The binder in this study covers a varied surface on a 3'-5' exonuclease from Betaproteobacteria: an exposed loop bearing phenylalanine and proline, a cluster of acidic side chains, and a stretch rich in lysine and arginine. It is a 63-residue minibinder with two helices joined by an aspartate-rich loop. Every structure and binding outcome described here is a computational prediction, with no measurement behind it.

Target sequence: MKLIAPSKADTALLPPFPGLPLERILVPSTAAEFAAATADILAAGAVGFDTEAKPTFAPGEVSSGPHVVQFALRDKAYIFQLHWPDCRACLVQVLESEQVRKVGFGLEQDRGQLHARLDVTLRAVMDLNLVFRKQGYGSSMGVRAAVGVVLRQRFHKSKKTTTSNWAQPTLTPTQLLYAANDAYAALKVFEAL

Starting binder: SREFRDELIRLLPALRDLIRQFRKMNGGSMDGDDDDDVELNEYYREHIRENRDAIRRLFEKYQ

Backbone model:
């Protein structure tokens, strides 16, 4: 049976997705903070997961991403900026662990980039695009449509934020909210399945 | 030639990465017809075309 993902118009009048507020979004920057975040993530059982990269568009311009890796728990999110060298071992530990499930959209497209940047093999991954495709939604079921169908809520994505400079040393509040809540929405959708 | 090989090594990875980003946004598909991302999808398609054109011009130059 083929199902049709709801359009933007179909979801526009739904109540807004109640995302994580900025004060629940943590940005580790020291070895101790990376270690604490890693332990918290490994203990969670399942986390929302996503990555962001500074886009590159000109011919011959190779992306050096990902620049940001996000993990969302039920009550908080951790945003790792890869310009901190101390985060690499922690990221590998989490991403290769079978102890914690990483849930997100488009994660199968992230494997090559993460392997190139971190020498990591992703384990315990649930790509929700594949889950909805199996249910009959076809190839276009993204986070907005999934939040609409499963949670009956409106999720907003910003083109400006999506294509912003994710490699900057300090992420803006808008970037933090965007990154954290993409991952958080994936977790909330997963928990409601 | 060395010049051809050097340019191809420079151009191909950039195109592959754009296609990867497009597929991630579109559930693994190159169709990209989700209507809430139409402008973003068209922006990526435009740049994929530009990258493909650069490679085509390279082959034409050294054919």
């Amino acid at each position: 049976m083929k199902l049709i993902a709801p359009s933007k118009a179909d979801t526009a009048l739904l109540p807004p997705f109640p995302g994580l507020p900025l004060e629940r979004i943590l940005v580790p920057s020291t070895a101790a903070e990376f270690a604490a975040a890693t332990a918290d993530i490994l203990a969670a059982g399942a986390v929302g997961f996503d990555t962001e990269a500074k886009p590159t568009f000109a011919p011959g311009e190779v992306s050096s991403g990902p620049h940001v890796v996000q993990f969302a728990l039920r009550d908080k999110a951790y945003i790792f900026q890869l310009h901190w060298p101390d985060c690499r071992a922690c990221l590998v530990q989490v991403l290769e662990s079978e102890q914690v499930r990483k849930v997100g959209f488009g994660l199968e497209q992230d494997r090559g980039q993460l392997h190139a940047r971190l020498d990591v093999t992703l384990r315990a991954v649930m790509d929700l695009n594949l889950v909805f495709r199996k249910q009959g939604y076809g190839s276009s079921m993204g986070v907005r449509a999934a939040v609409g169908v499963v949670l009956r809520q409106r999720f907003h994505k910003s083109k400006k934020t999506t294509t912003s400079n994710w490699a900057q040393p300090t992420l803006t509040p808008t970037q933090l909210l965007y990154a954290a809540n993409d991952a958080y929405a994936a977790l909330k959708v997963f928990e409601a399945l | 030639s060395r010049e051809f090989r050097d340019e191809l090594i420079r151009l191909l990875p950039a195109l592959r990465d754009l296609i990867r980003q497009f597929r991630k946004m579109n559930g693994g598909s190159m169709d990209g017809d989700d209507d809430d991302d139409v402008e973003l999808n068209e922006y990526y398609r435009e740049h994929i075309r530009e990258n493909r054109d650069a490679i085509r011009r390279l082959f034409e130059k050294y054919q």

Each round makes one or more substitutions in the baseline, the best design up to that point, and compares the result with it.

What does Leu11Glu, in the binder's first helix, do? Prediction: computed binding drops sharply. Leu11 rests against the target's Pro59, and with glutamate the calculation finds no reliable placement for the binder. A proline ring offers a charged side chain nothing to pair with, which probably explains the loss. Leucine stays.

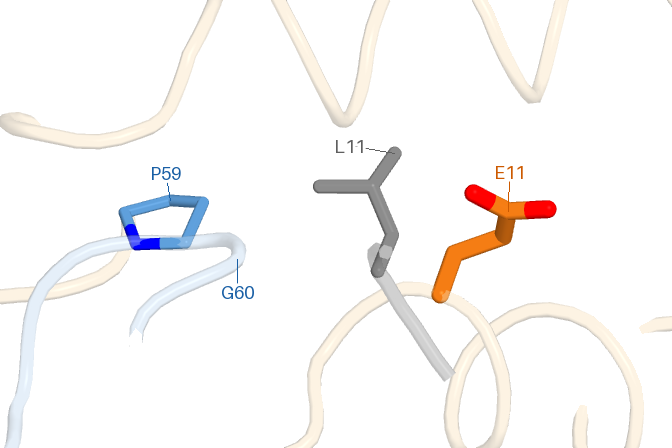
Leu11Glu, overlaid on the earlier pose near Pro59 and Gly60, with the old side chain gray, the new one orange and target residues blue. Dashes in these pictures mark polar contacts in a single prediction; the discussion ignores those that don't recur across predictions.

How does Asp33Phe, in the connecting loop, fare? Prediction: computed binding is essentially unchanged. Aspartate and phenylalanine alike only graze the target's Ser140, so the aromatic ring apparently finds no surface to bury itself against. The baseline keeps Asp33.

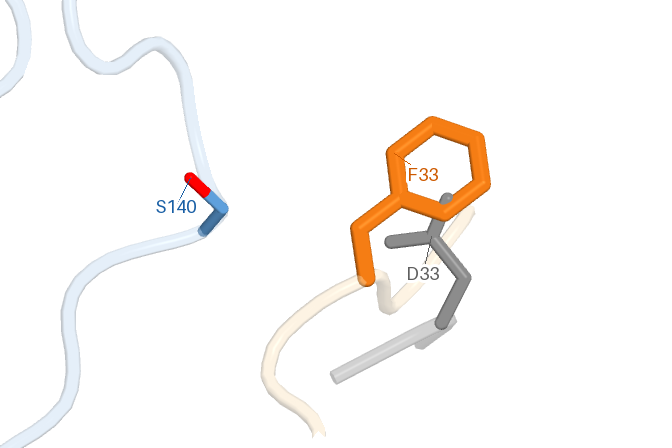
Asp33Phe beside the target's Ser140.

What happens when Asp35Glu in the loop joins Glu39Arg and Tyr44Phe in the second helix? Prediction: the calculation strongly disfavors the trio. In the baseline, Asp35 brushes the target's Ser7, Lys8 and Arg144, Glu39 has no lasting contact, and Tyr44 leans on the target's Phe57. The variant has no dependable bound structure, and the damage cannot be assigned to any single substitution. All three are dropped.

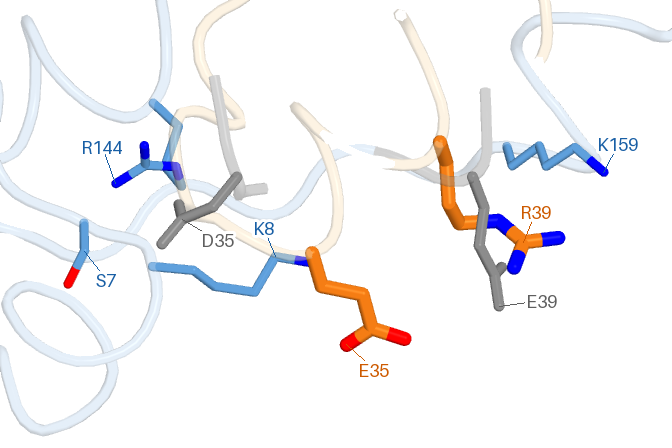
Asp35Glu and Glu39Arg, overlaid on the earlier pose near the target's Ser7, Lys8, Arg144 and Lys159.

What about Ala14Ser and Arg20His in the first helix, with Tyr43Lys in the second? Prediction: computed binding goes up. Ala14 lies against the target's Gly60 and Glu61, whereas serine meets Pro59 and Gly60 and hydrogen-bonds to the Gly60 backbone, a natural job for a small hydroxyl. His20 keeps the arginine's contact with the target's Gln109 but loses Gln113 and the salt bridge to Asp110. Lys43, like the tyrosine, lies along Phe57.

Meanwhile, the binder's Lys24 switches a salt bridge from the target's Asp110 to Glu52, and its Gln21 reaches the target's Thr162 and Thr163. The credit cannot be divided, and all three substitutions enter the baseline.

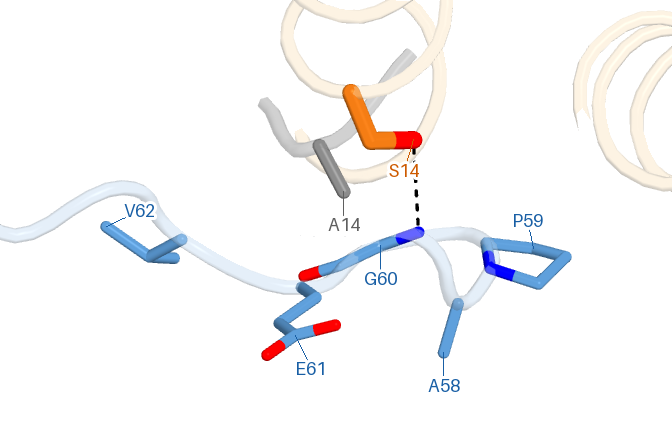
Ala14Ser beside the target loop from Ala58 to Val62.

How does the loop respond to Gly27Asp? Prediction: this substitution is favored by the calculation. Glycine hardly reaches the target's Gly142. Aspartate settles against it, forms a salt bridge with Arg144 and hydrogen-bonds to the backbone of Val143, Arg144 and Ala145. Those residues begin a target helix, where exposed backbone NH groups welcome a negative charge, so the aspartate probably acts as a helix cap.

The binder's Asp33 also gains a salt bridge to the target's Lys8, while Gln21 lets go of the two threonines. Asp27 is carried forward.

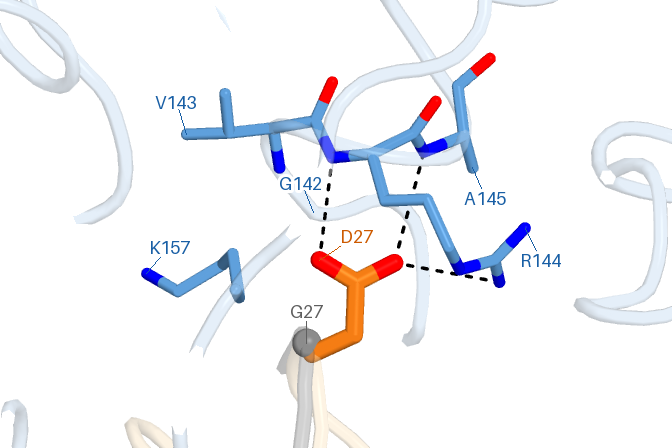
Gly27Asp with the target's Gly142, Val143, Arg144, Ala145 and Lys157.

What comes of pairing Leu18Ile and Glu50Leu, one in each helix? Prediction: computed binding holds about level. Isoleucine covers the target's Phe57 as leucine does, one hydrophobic side chain standing in for another. Position 50 only skims the target's Pro59 with either residue. Neither substitution is kept.

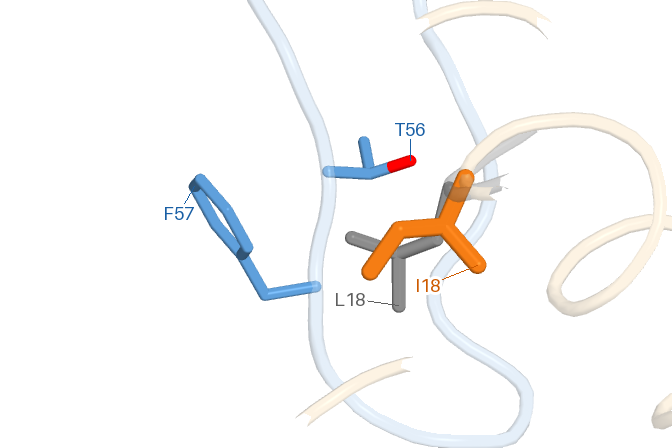
Leu18Ile next to the target's Thr56 and Phe57.

What is the effect of Gly28Ala in the loop? Prediction: computed binding goes down. Glycine sits at the fringe of the target's Ser139 and Ser140, while alanine contacts Lys157 and Lys159 and makes a backbone hydrogen bond to Lys8. In exchange, the binder's Lys24 loses its salt bridge to Asp50, Met25 leaves Thr162, and Asp27 loses its bond to the Arg144 backbone. Glycine's flexibility may be what lets these neighbors sit properly, and it stays.

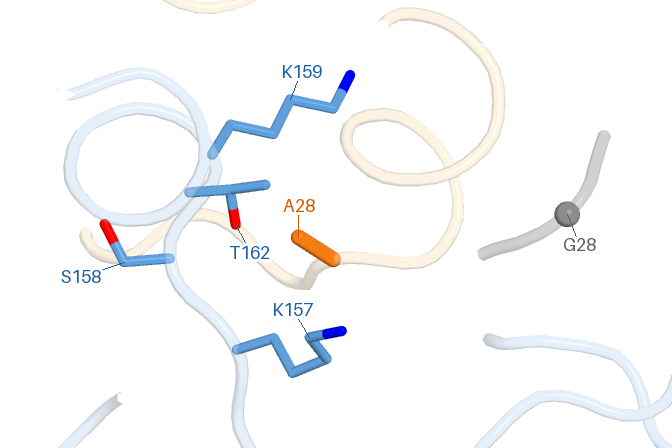
Gly28Ala near the target's Lys157, Ser158, Lys159 and Thr162, with the old binder overlaid on the new pose.

Does Arg16Asn, in the first helix, make a difference? Prediction: there is no appreciable change in computed binding. Arginine is marginally in touch with the target's Gln109, and asparagine hydrogen-bonds to it through the binder's backbone. That bond seems to add little, and Arg16 remains.

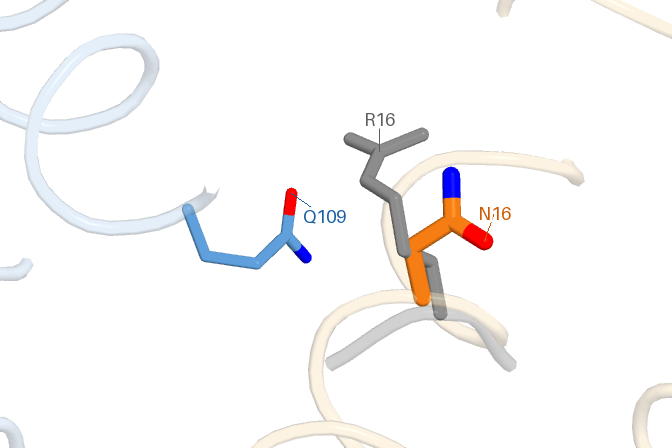
Arg16Asn beside the target's Gln109.

How do the first-helix neighbors Asp17Asn and Leu18Val perform together? Prediction: computed binding rises. Asp17 hydrogen-bonds to the target's Gln109, and asparagine, whose amide can both donate and accept, keeps that partner and adds Thr56. Valine preserves the contact with Phe57 using a shorter side chain.

The binder's Gln21 now meets the target's Pro55 and bonds to the Thr56 backbone, and Ser14 gains contact with Pro59. The helix may fit this target loop more closely, though neither substitution is tested alone. Both join the baseline.

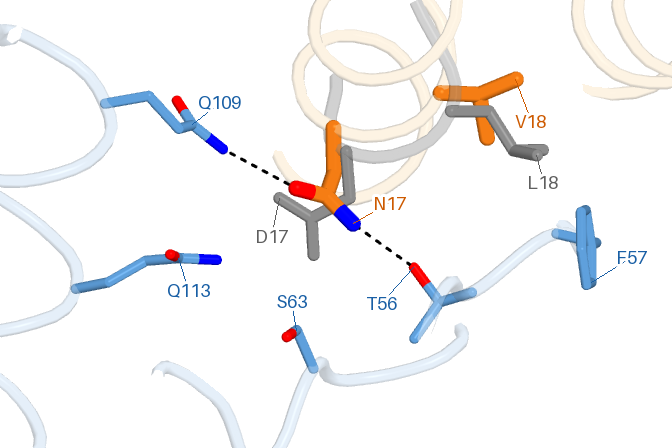
Asp17Asn and Leu18Val among the target's Thr56, Phe57, Ser63, Gln109 and Gln113.

What follows from Val18Ala in the first helix, Asp35Thr in the loop and Leu40Lys in the second helix? Prediction: the combination is disfavored by the calculation. Alanine no longer holds the target's Phe57, and threonine gives up the aspartate's salt bridge to Lys8. Leu40 lies along the target's Lys159 and Lys160; lysine keeps the former and bonds to Thr163, but brings positive charge to a positive patch. The binder's Leu11 also slips off Pro59. Any of these could contribute, and the baseline stands.

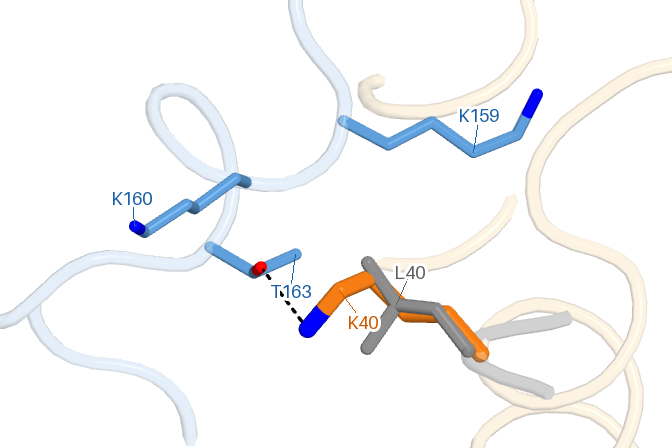
Leu40Lys with the target's Lys159, Lys160 and Thr163.

What if Arg16Trp in the first helix accompanies Tyr44Leu in the second? Prediction: computed binding falls steeply. Arg16 is peripheral, but Tyr44 spans the target's Phe57 and Thr163, and the variant cannot be placed with confidence. Losing the tyrosine is a plausible cause, since the Tyr44Phe combination also fares badly, but the bulky tryptophan could be responsible too. Both are discarded.

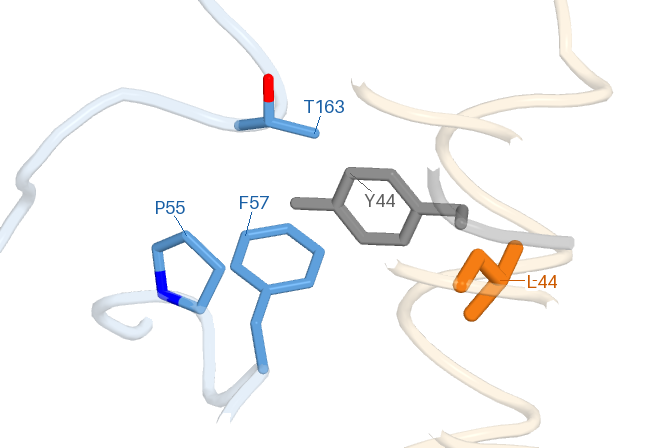
Tyr44Leu near the target's Pro55, Phe57 and Thr163.

How does Gln21Arg play out in the first helix? Prediction: it lowers computed binding. Glutamine fits against the target's Pro55 and hydrogen-bonds to the Thr56 backbone. Arginine makes only glancing contact with Glu52, Ala53, Pro55 and Thr162, and forms no salt bridge despite the nearby acid. The shorter amide seems the better match and is retained.

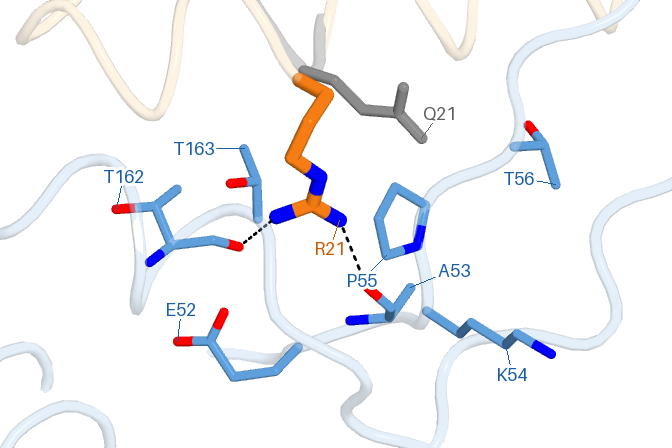
Gln21Arg beside the target's Glu52 through Thr56, Thr162 and Thr163.

What does Asp36Gln do in the loop? Prediction: computed binding stays about where it is. Aspartate forms salt bridges with the target's Lys8 and Lys159, while glutamine merely brushes Lys159. Exposed salt bridges often contribute little, and the binder's neighboring aspartates may compensate. Asp36 remains in the baseline.

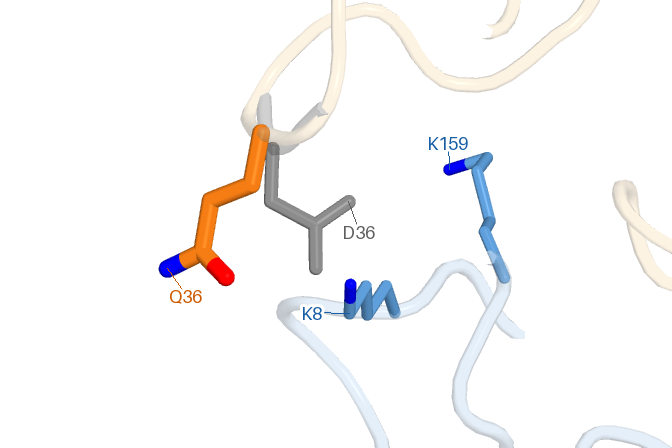
Asp36Gln with the target's Lys8 and Lys159.

What is the result of Lys24Arg, late in the first helix? Prediction: the calculation disfavors it by a wide margin. Lysine forms salt bridges with the target's Asp50 and Glu52, bonds to the Thr51 backbone and touches Thr162. Arginine carries the same charge yet keeps no stable contact. The whole binder shifts, and its Asp27 loses hold of the target's Gly142. The site probably suits lysine's compact ammonium tip better than a broad guanidinium group, so Lys24 stays.

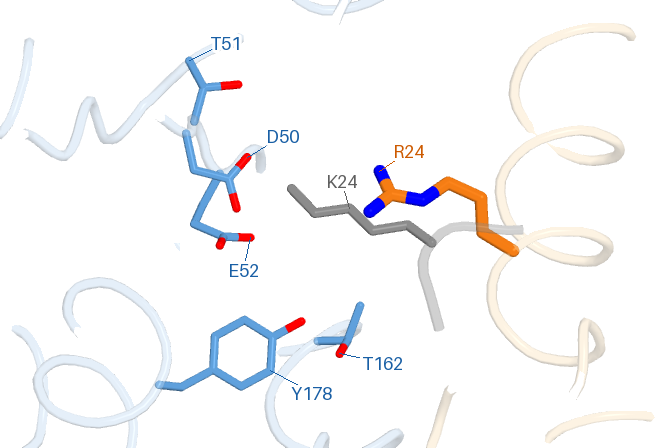
Lys24Arg among the target's Asp50, Thr51, Glu52, Thr162 and Tyr178.

How do Met25Gln in the first helix, Asp27Tyr in the loop and Asn51Tyr in the second helix fare as a set? Prediction: computed binding suffers a large fall. In the baseline, Met25 lies against the target's Lys159, Thr162 and Thr163, Asp27 caps the target helix, and Asn51 bonds to the Phe57 backbone beside Pro59. No credible complex emerges for the variant. Tyrosine cannot supply the cap's negative charge, making it a likely contributor, though the others may matter too. None is adopted.

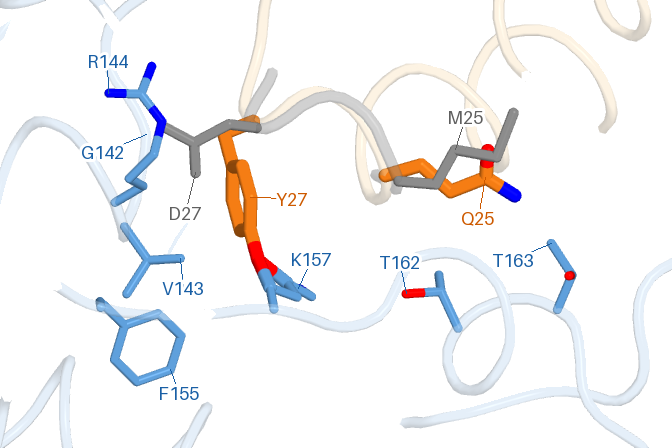
Asp27Tyr and Met25Gln near the target's Gly142, Val143, Arg144, Thr162 and Thr163.

What happens with Lys24Pro? Prediction: computed binding is far lower. Proline has no charge to offer the target's Asp50 and Glu52, and the modelled binder finds no trustworthy position. Proline also tends to disrupt helices, but together with the arginine result this suggests a specific need for lysine, which is kept.

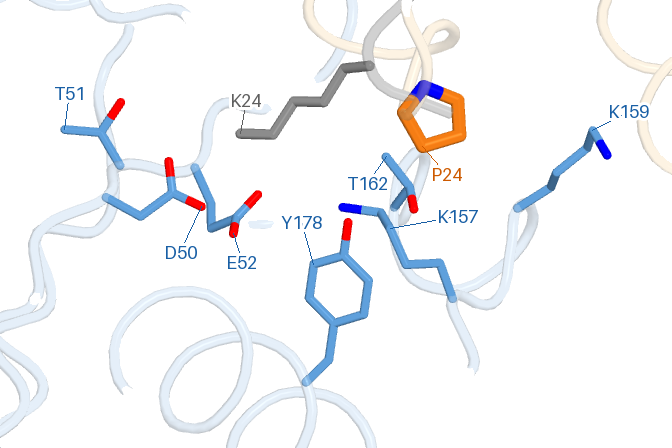
Lys24Pro, overlaid on the earlier pose near the target's Asp50, Thr51, Glu52 and Thr162.

What about Gln21Leu in the first helix, with Asn41Asp and Asn51Tyr in the second? Prediction: the set is heavily disfavored by the calculation. Leucine touches the target's Pro55 and Thr163 but loses glutamine's bond to the Thr56 backbone. Asp41 turns a simple contact with the target's Lys159 into a salt bridge. Tyr51 keeps asparagine's partners, Phe57 and Pro59, and adds Ala58.

Along the first helix, however, Ser14 leaves Pro59, Asn17 loses Thr56 and Val18 comes off Phe57. These losses may outweigh the gains, though no one substitution can be blamed. The baseline is unchanged.

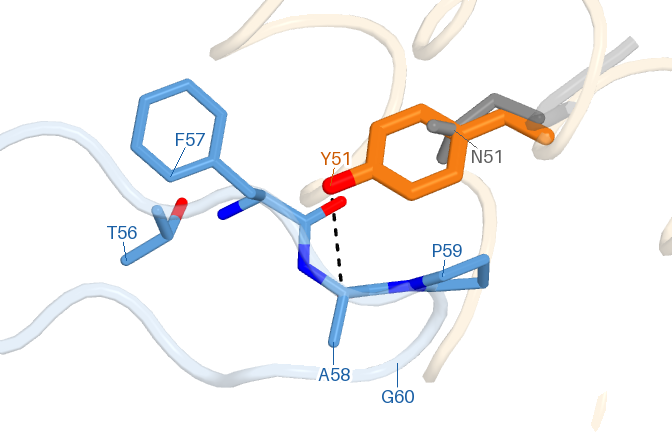
Asn51Tyr against the target loop from Thr56 to Gly60.

Does Lys43Arg, in the second helix, alter anything? Prediction: computed binding is much the same. Lysine lies along the target's Phe57, while arginine has no persistent contact. The binder's Val18, Tyr44 and His47 also surround that ring in the baseline, which may make this contact dispensable. Lys43 stays.

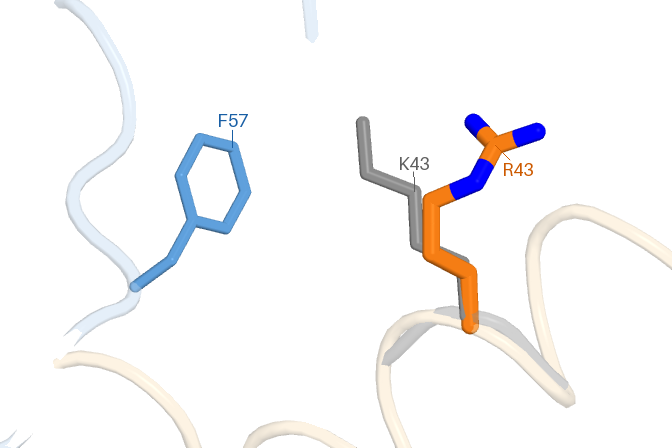
Lys43Arg near the target's Phe57.

The best design overall is the baseline from round nine, carrying Ala14Ser, Asp17Asn, Leu18Val, Arg20His, Gly27Asp and Tyr43Lys. Its predicted binding is far better than the starting binder's, and its interface is modelled with confidence.

Final binder: SREFRDELIRLLPSLRNVIHQFRKMNDGSMDGDDDDDVELNEKYREHIRENRDAIRRLFEKYQ

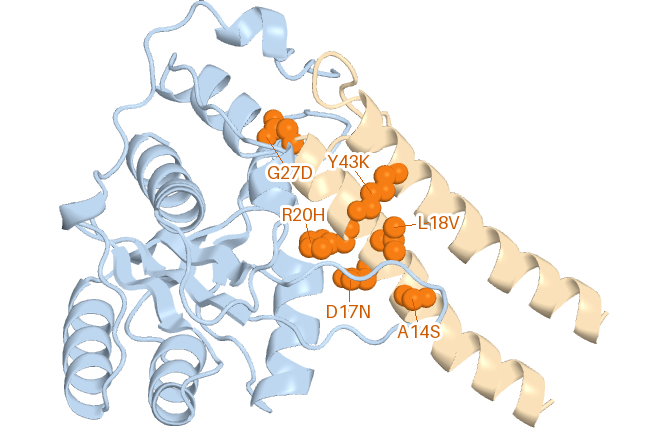
The final complex, with the target pale blue, the binder pale orange and side chains that differ from the start shown as orange spheres.

So what does this target want? The predictions favor two precise charges on the binder: lysine at 24 for the target's Asp50 and Glu52, and aspartate at 27 for the start of the helix at Val143, followed by glycine at 28. Around the target's Phe57 and Pro59, they favor leucine at 11 and a hydrophobic residue of valine to leucine size at 18. Glutamine at 21 suits the target's Thr56 backbone. Ser14, Asn17 and Tyr44 belong to the favored interface too, although their support comes only from combined substitutions.

The calculations argue against glutamate at 11, arginine at 21, arginine or proline at 24, and alanine at 28, and both combinations with tyrosine at 51 fare poorly. An acidic binder loop complements the target's lysines, but individual substitutions at 33 and 36, like those at 16 and 43, leave predicted binding about level. Above all, the predictions favor preserving the contacts of Lys24, Asp27 and the first helix over adding new ones at their expense.